Shaping an antibody Fv against a DUF1033 family protein

A lysine in a loop of the target, a DUF1033 family protein from Bacilli, lies where both chains of the starting antibody Fv meet it. Beside it runs a short strand, and nearby is a loop rich in tryptophan, methionine and phenylalanine. All structures here are models, and every effect on binding is a computed estimate that no experiment has tested.

Target sequence: MYEVIYMKADFEPWWMFEGWEEEVLSRQTFFDECHAMNFLEETLSNLRVKYKNESVKKNCFFAFWSENEKLSCEACSDDLQIYHGIILLFEGRPYSKWK

Starting design: VH: EVQLVQSGPELKKPGASVKVSCKASGYTFTDGSLNWVRQAPGQGLEWMGWIIPVLSSITYADDFKGRFVFSLDTSVSTAYLQISSLKAEDTAVYYCERQYKTSNWGQGTLVTVSS VL: DIQVTQSPSSLSASVGDRVTITCITSTDVQNFLNWYQQKPGKVPKLLISGVSNLQPGVPSRFSGSGSGTDFTLTISSLQPEDVATYYCLQDQDLYDTFGQGTKVEIK

Co-folded model of the target and the binder:
């Protein structure tokens, strides 16, 4: 069971903070690895068109952002950066193609 | 305020087992990831693997697949490292480390394996 | 696995000297390169995350630079309390990799 998760938060997806699931906007499930990878690649291609900044961690956490998309924070010294996160899971765990 | 307190030193014979504990306080235990790191006497740091508590996910580095088992008990905010079939080359200090934007280290647990 | 090569393996310098430690990775790790300090008899401590982000309480004489595969830790004016072994760590890949360490001593 593969999952491609899209989230939008003021933190990068690889932190996996408690409560991170509240920031999830969509979750797509696949039984077949090829279908999951095709969906992931199409999703990443679309995000790369929209956002000029990208970081990838552990080959399964993707963060996209624009420097002008921020959240106002009165208690903070600066505005909070908004991230568009993609997470690839296999059997509920971070995907590992190297096994 | 964040603290990782590890169990005390262990002296073991080859072939025995050991279980090192890492008790966390000062934060929500499931927040962030937990790493295990080894340092043999006079040697550098070796990353052994990590746990993502919110996913119940465990990853072992290649050299630590087999005799090394990570586990959690969230009811007591404690992580465990179990090493079975101890060898002399397992003699090292074992650290737990929490990553949550910053880094917090346990004090280390010396495991000595000698005949 | 990503290989991480630190140089030098040891160095000796005088108080006030500029010290440079290099870390080279076998593949591009973007900005996922961290620096740790381990003083004699102490636990490791994170100094710098994400190439150049100083951790709270770390003196400003420490700085990090680089990108991709080539990274540098610089101590602009070495102090006696900086005697330690320094490690880089890449955490971009599935497995984290420490460099072998650089032991820094005072002449």
């Amino acid at each position: 069971m593969y999952e491609v998760i899209y989230m939008k938060a003021d933190f990068e997806p690889w932190w996996m903070f408690e409560g991170w699931e509240e920031e999830v906007l969509s979750r797509q499930t696949f039984f077949d690895e090829c279908h999951a990878m095709n969906f992931l690649e199409e999703t990443l291609s679309n995000l790369r068109v929209k956002y000029k900044n990208e970081s990838v961690k552990k080959n399964c956490f993707f963060a996209f952002w624009s420097e002008n998309e921020k959240l106002s924070c009165e208690a903070c010294s600066d505005d909070l950066q908004i991230y568009h996160g993609i997470i690839l899971l296999f059997e509920g765990r971070p995907y590992s193609k190297w096994k | 305020e964040v603290q990782l307190v590890q169990s005390g030193p262990e002296l073991k014979k080859p072939g025995a087992s050991v279980k090192v504990s890492c008790k966390a306080s000062g934060y929500t235990f499931t927040d962030g990831s937990l790493n295990w790191v080894r340092q043999a006497p006079g040697q550098g740091l070796e990353w052994m693997g990590w746990i993502i508590p919110v996913l119940s996910s465990i990853t072992y580095a290649d050299d630590f697949k087999g005799r090394f088992v990570f586990s959690l008990d969230t009811s007591v905010s404690t992580a465990y490292l179990q090493i079975s079939s101890l060898k002399a080359e397992d003699t090292a200090v074992y650290y737990c480390e929490r990553q949550y934007k910053t880094s917090n280290w346990g004090q280390g647990t010396l495991v000595t394996v000698s005949s | 696995d990503i290989q991480v090569t630190q140089s030098p393996s040891s160095l000796s310098a005088s108080v006030g000297d500029r010290v440079t430690i290099t870390c080279i990775t076998s593949t591009d790790v973007q900005n996922f390169l961290n620096w740790y300090q381990q003083k004699p008899g102490k636990v490791p401590k994170l100094l710098i995350s994400g190439v150049s982000n100083l951790q709270p309480g770390v003196p400003s004489r420490f700085s990090g630079s680089g990108s991709g595969t080539d990274f540098t830790l610089t101590i602009s004016s070495l102090q006696p309390e900086d005697v330690a072994t320094y490690y880089c760590l890449q955490d971009q890949d599935l497995y984290d990799t420490f460099g072998q360490g650089t032991k820094v001593e005072i002449k």

Antibody residues are marked HC (heavy chain) or LC (light chain) and numbered sequentially along each chain, without an antibody numbering scheme. Unmarked residues belong to the target. The lysine is K58, the strand spans E54 to K57, and the aromatic loop includes W14 to E18. Each mutant is compared with the current lead, initially the starting design.

LC D96->T, in CDR-L3, is disfavored by the calculation. The aspartate forms a salt bridge with K58, which a short, neutral threonine cannot supply. The mutant has no reliable modelled pose, so the lost charge pairing is a plausible cause that cannot be inspected.

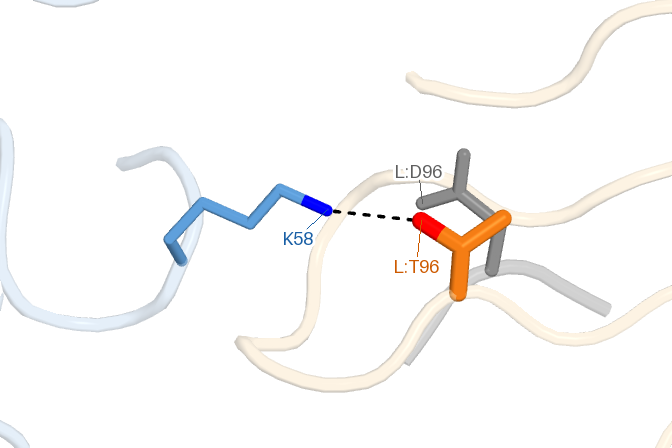
LC D96->T beside K58, with the old side chain in gray, the new one in orange and target residues in blue. The close-ups each come from a single predicted structure, whose polar contacts are dashed; the text counts only contacts that most of the models share.

With HC S57->Y, in CDR-H2, predicted affinity falls sharply. The small serine rests against R93. A tyrosine ring may be too large for that space, although the model is too uncertain to show a clash.

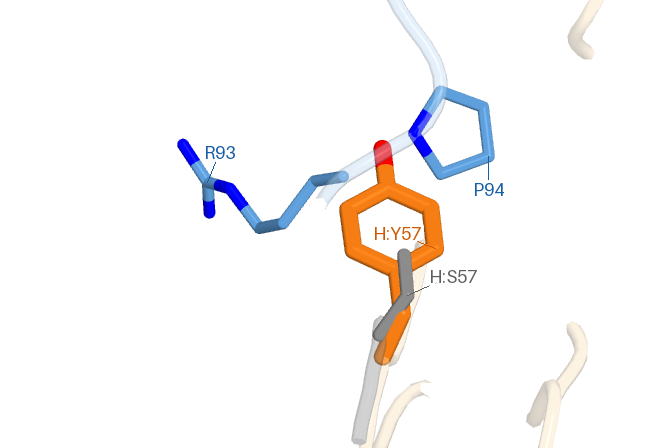
HC S57->Y near R93 and P94.

HC D31->Y, in CDR-H1, leaves the ranking essentially unchanged and is not kept. The aspartate lies against E18 and hydrogen-bonds to its backbone. Tyrosine gives up that bond but touches both F17 and E18, while HC Y100 picks up a bond to the E18 backbone. HC T30 loses its bond to E18, and HC V54 its contact with M16. Gains and losses appear to cancel.

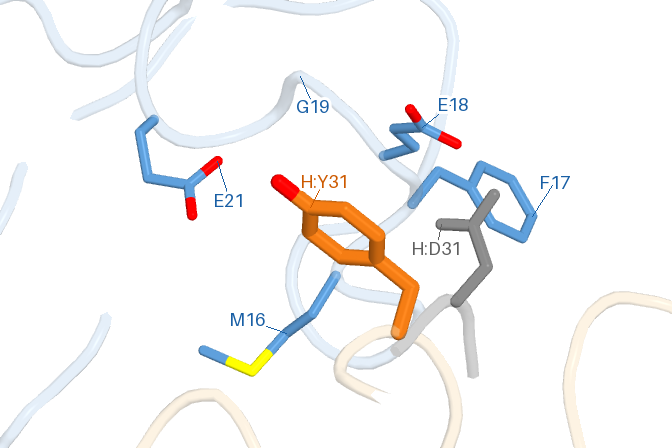
HC D31->Y with the target segment around F17 and E18.

The combination HC I52->L + HC S57->E + LC D91->N ranks far lower. In the current lead, HC I52 sits against M16 and P94, HC S57 meets R93, and LC D91 forms a salt bridge with K57. Asparagine removes the charge for that bridge, while glutamate could in principle pair with R93. No dependable pose emerges, and this mutant alone cannot apportion the blame.

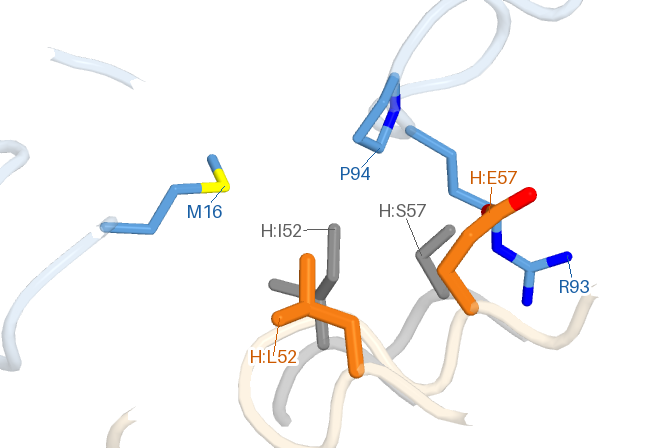
HC I52->L and HC S57->E near M16, R93 and P94.

HC D31->G is expected to give a weaker binder. Glycine has no side chain to lay against E18 and makes the loop more flexible; the resulting pose is uncertain. Since tyrosine is tolerated here, the position seems to need a side chain more than a negative charge.

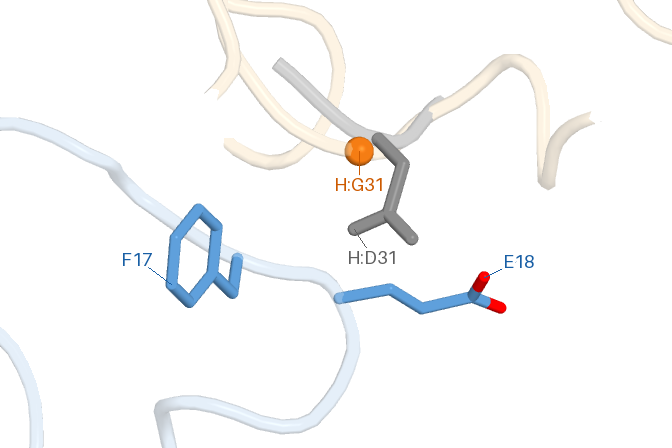
HC D31->G beside F17 and E18.

With HC I52->L alone, the modelled interface improves greatly, and this mutant becomes the current lead. Leucine retains the contact with M16 and loses that with P94. Around it, HC G32 gains a backbone-to-backbone hydrogen bond with M16, HC V54 reaches F17, and HC Y100 reaches W15. Moving the side-chain branch one carbon outward probably lets the heavy chain settle closer to the aromatic loop. The earlier triple mutant thus likely suffered from one or both of its other mutations.

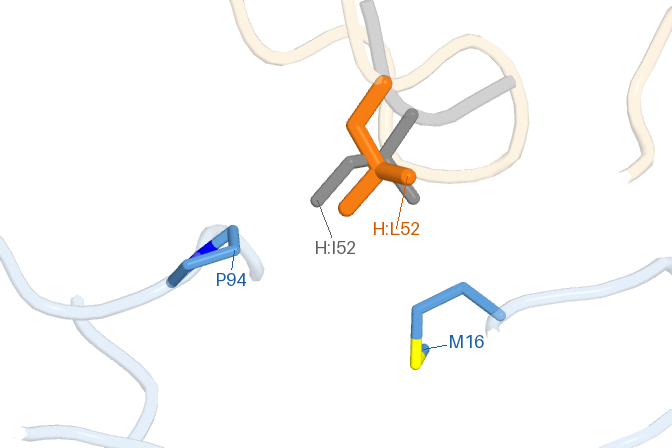
HC I52->L next to M16 and P94.

LC D93->N, in CDR-L3, ranks lower. Both residues make the same backbone hydrogen bond to K58, so the contacts do not explain the difference.

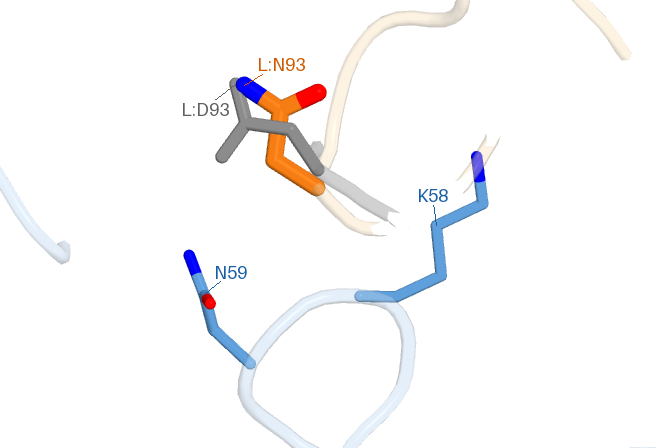
LC D93->N near K58 and N59.

The calculation strongly disfavors HC L52->I + HC S57->R + LC N31->K and finds no convincing pose. The first mutation undoes the favorable leucine. The others place positive charges near R93 and near S55, which LC N31 only grazes, on a surface already carrying basic residues. Repulsion may contribute, but the reversion could account for much of the loss.

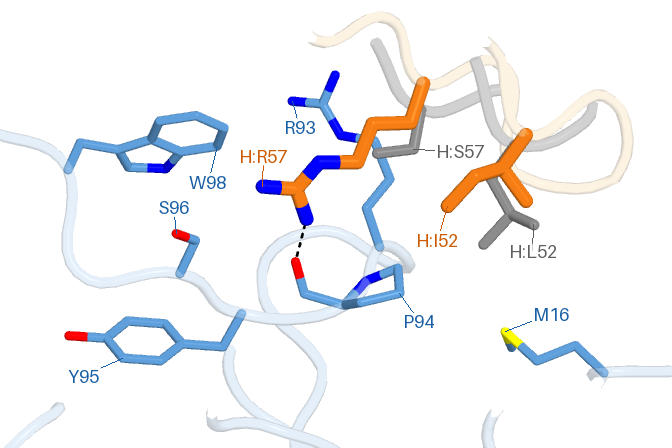
HC L52->I and HC S57->R near M16, R93 and P94.

Predicted affinity rises with LC N31->E, in CDR-L1, and the mutation is carried forward. The longer glutamate turns a marginal contact with S55 into a hydrogen bond, its carboxylate being a good acceptor. That gain apparently outweighs the lost contacts of LC F32 with V56 and LC L94 with S96.

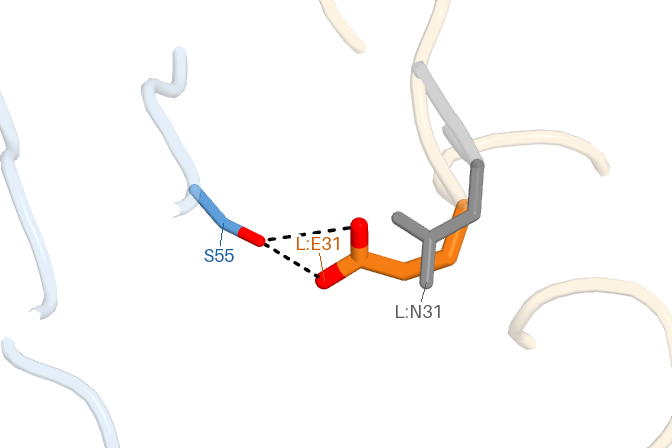
LC N31->E beside S55.

HC Y100->F, in CDR-H3, makes no appreciable difference to the ranking, so the current lead stands. Either ring lies against W15 and F17, and LC L94 regains its contact with S96. The ring appears to do the work, with the hydroxyl dispensable.

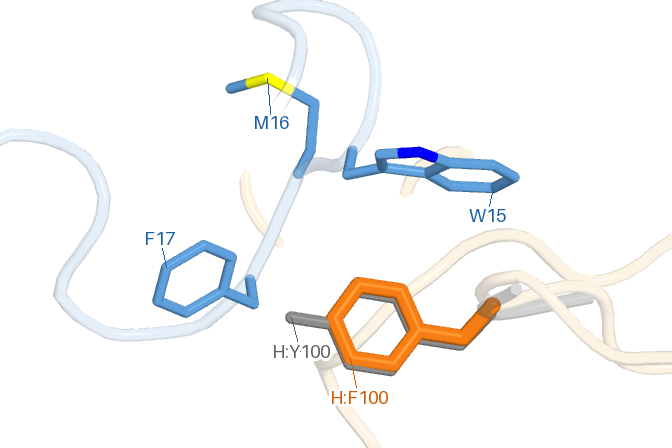
HC Y100->F against W15, M16 and F17.

The modelled interface deteriorates with LC Q92->H, in CDR-L3. Histidine preserves both the hydrogen bond to the V56 backbone and the main-chain pairing with K58. The contacts therefore offer no reason for the preference for glutamine.

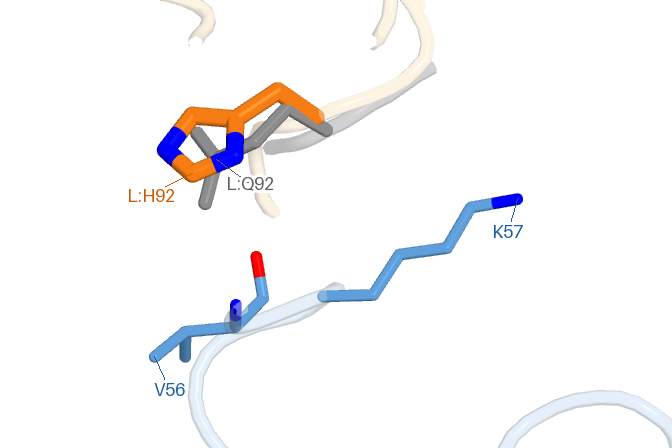
LC Q92->H near V56 and K57.

HC S33->W + HC Y100->F + LC D93->T is expected to be a stronger binder, and all three mutations enter the current lead. HC S33, in CDR-H1, has no persistent target contact, whereas tryptophan hydrogen-bonds to the W14 backbone and nestles against W15, K58 and F61. HC F100 and LC T93 keep their predecessors' contacts. LC D91 adds a backbone bond to K58, and LC L94 trades K99 for S96. The indole, a broad nonpolar surface with a hydrogen-bond donor, is the likeliest source of the gain, especially as HC Y100->F is neutral alone. However, neither it nor the threonine is tested separately.

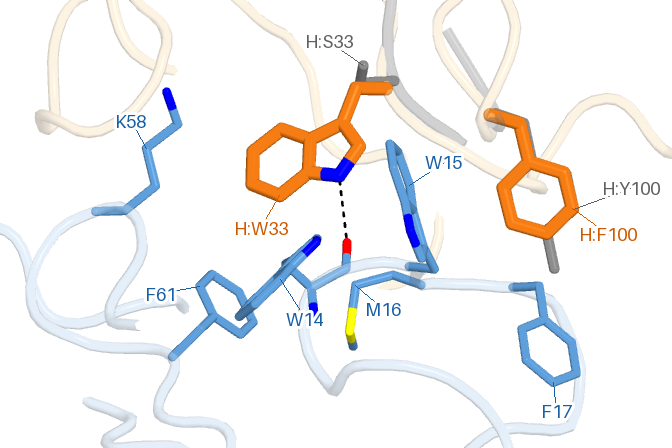
HC S33->W and HC Y100->F among W14, W15, F17, K58 and F61.

LC Y95->F, in CDR-L3, ranks about level with the current lead and is not adopted. Neither residue makes lasting contact with the target, consistent with the hydroxyl mattering little.

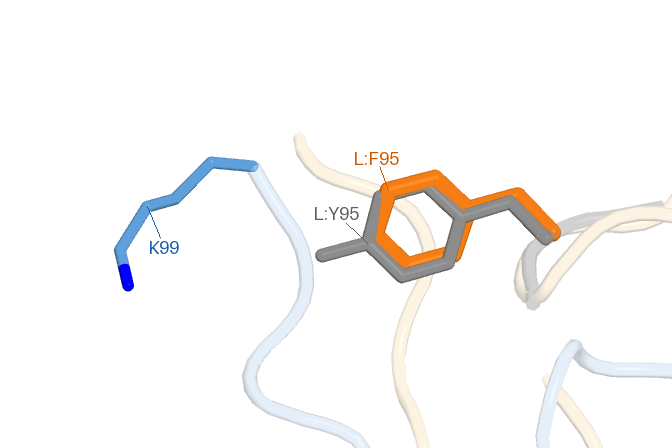
LC Y95->F in the vicinity of K99.

LC F32->L, in CDR-L1, lowers predicted affinity. The phenyl ring spans W14, S55, V56 and K57, while leucine touches only K57. LC E31 also loses its bond to S55, LC D91 its close packing with K57, and HC V54 its contact with W20. The flat ring seems both to cover the strand and to hold neighboring residues in place.

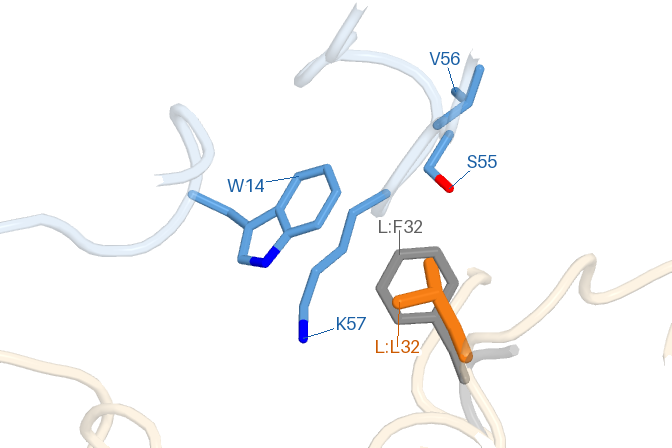
LC F32->L with W14, S55, V56 and K57.

LC D91->L, in CDR-L3, is disfavored by the calculation. Leucine still lies along K57 and keeps the backbone bond to K58, but the salt bridge disappears, as does the contact of HC W33 with W15. Nonpolar contact with this lysine appears to be a poor substitute for pairing with its charge.

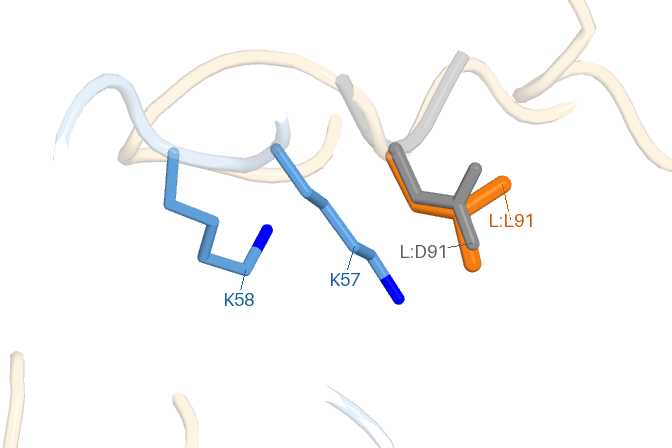
LC D91->L beside K57 and K58.

With LC L94->I, also in CDR-L3, predicted affinity holds steady and the leucine is retained. Both isomers touch S96, suggesting that branching matters less here than at HC 52.

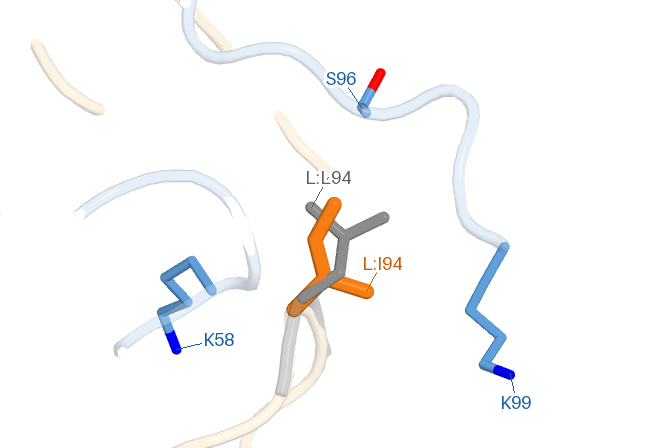
LC L94->I near K58, S96 and K99.

The best design overall carries HC S33->W + HC I52->L + HC Y100->F + LC N31->E + LC D93->T. It ranks far above the starting design, and its interface is modelled with confidence.

Final design: VH: EVQLVQSGPELKKPGASVKVSCKASGYTFTDGWLNWVRQAPGQGLEWMGWILPVLSSITYADDFKGRFVFSLDTSVSTAYLQISSLKAEDTAVYYCERQFKTSNWGQGTLVTVSS VL: DIQVTQSPSSLSASVGDRVTITCITSTDVQEFLNWYQQKPGKVPKLLISGVSNLQPGVPSRFSGSGSGTDFTLTISSLQPEDVATYYCLQDQTLYDTFGQGTKVEIK

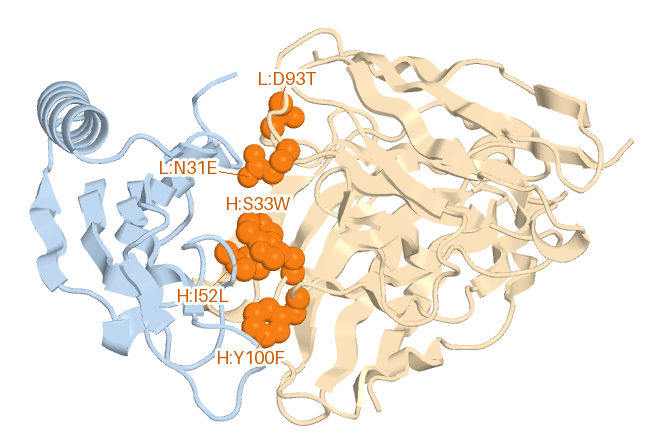
The final complex, with the target in pale blue, the antibody in pale orange and side chains that differ from the start as orange spheres.

Against this target, the predictions favor nonpolar and aromatic heavy-chain residues around W14 to F17. These include leucine over isoleucine at HC 52 beside M16, either ring tried at HC 100, and probably tryptophan at HC 33, reaching toward K58 and F61. On the light chain they favor aspartates at LC 91 and LC 96 to pair with K57 and K58, glutamate at LC 31 for S55, phenylalanine at LC 32 across the strand, and glutamine at LC 92. They argue against neutralizing those aspartates, replacing that ring with leucine, glycine at HC 31, histidine at LC 92 and asparagine at LC 93. HC 57 is best left small: every mutant with a larger residue there ranks far lower, although only tyrosine is tested alone.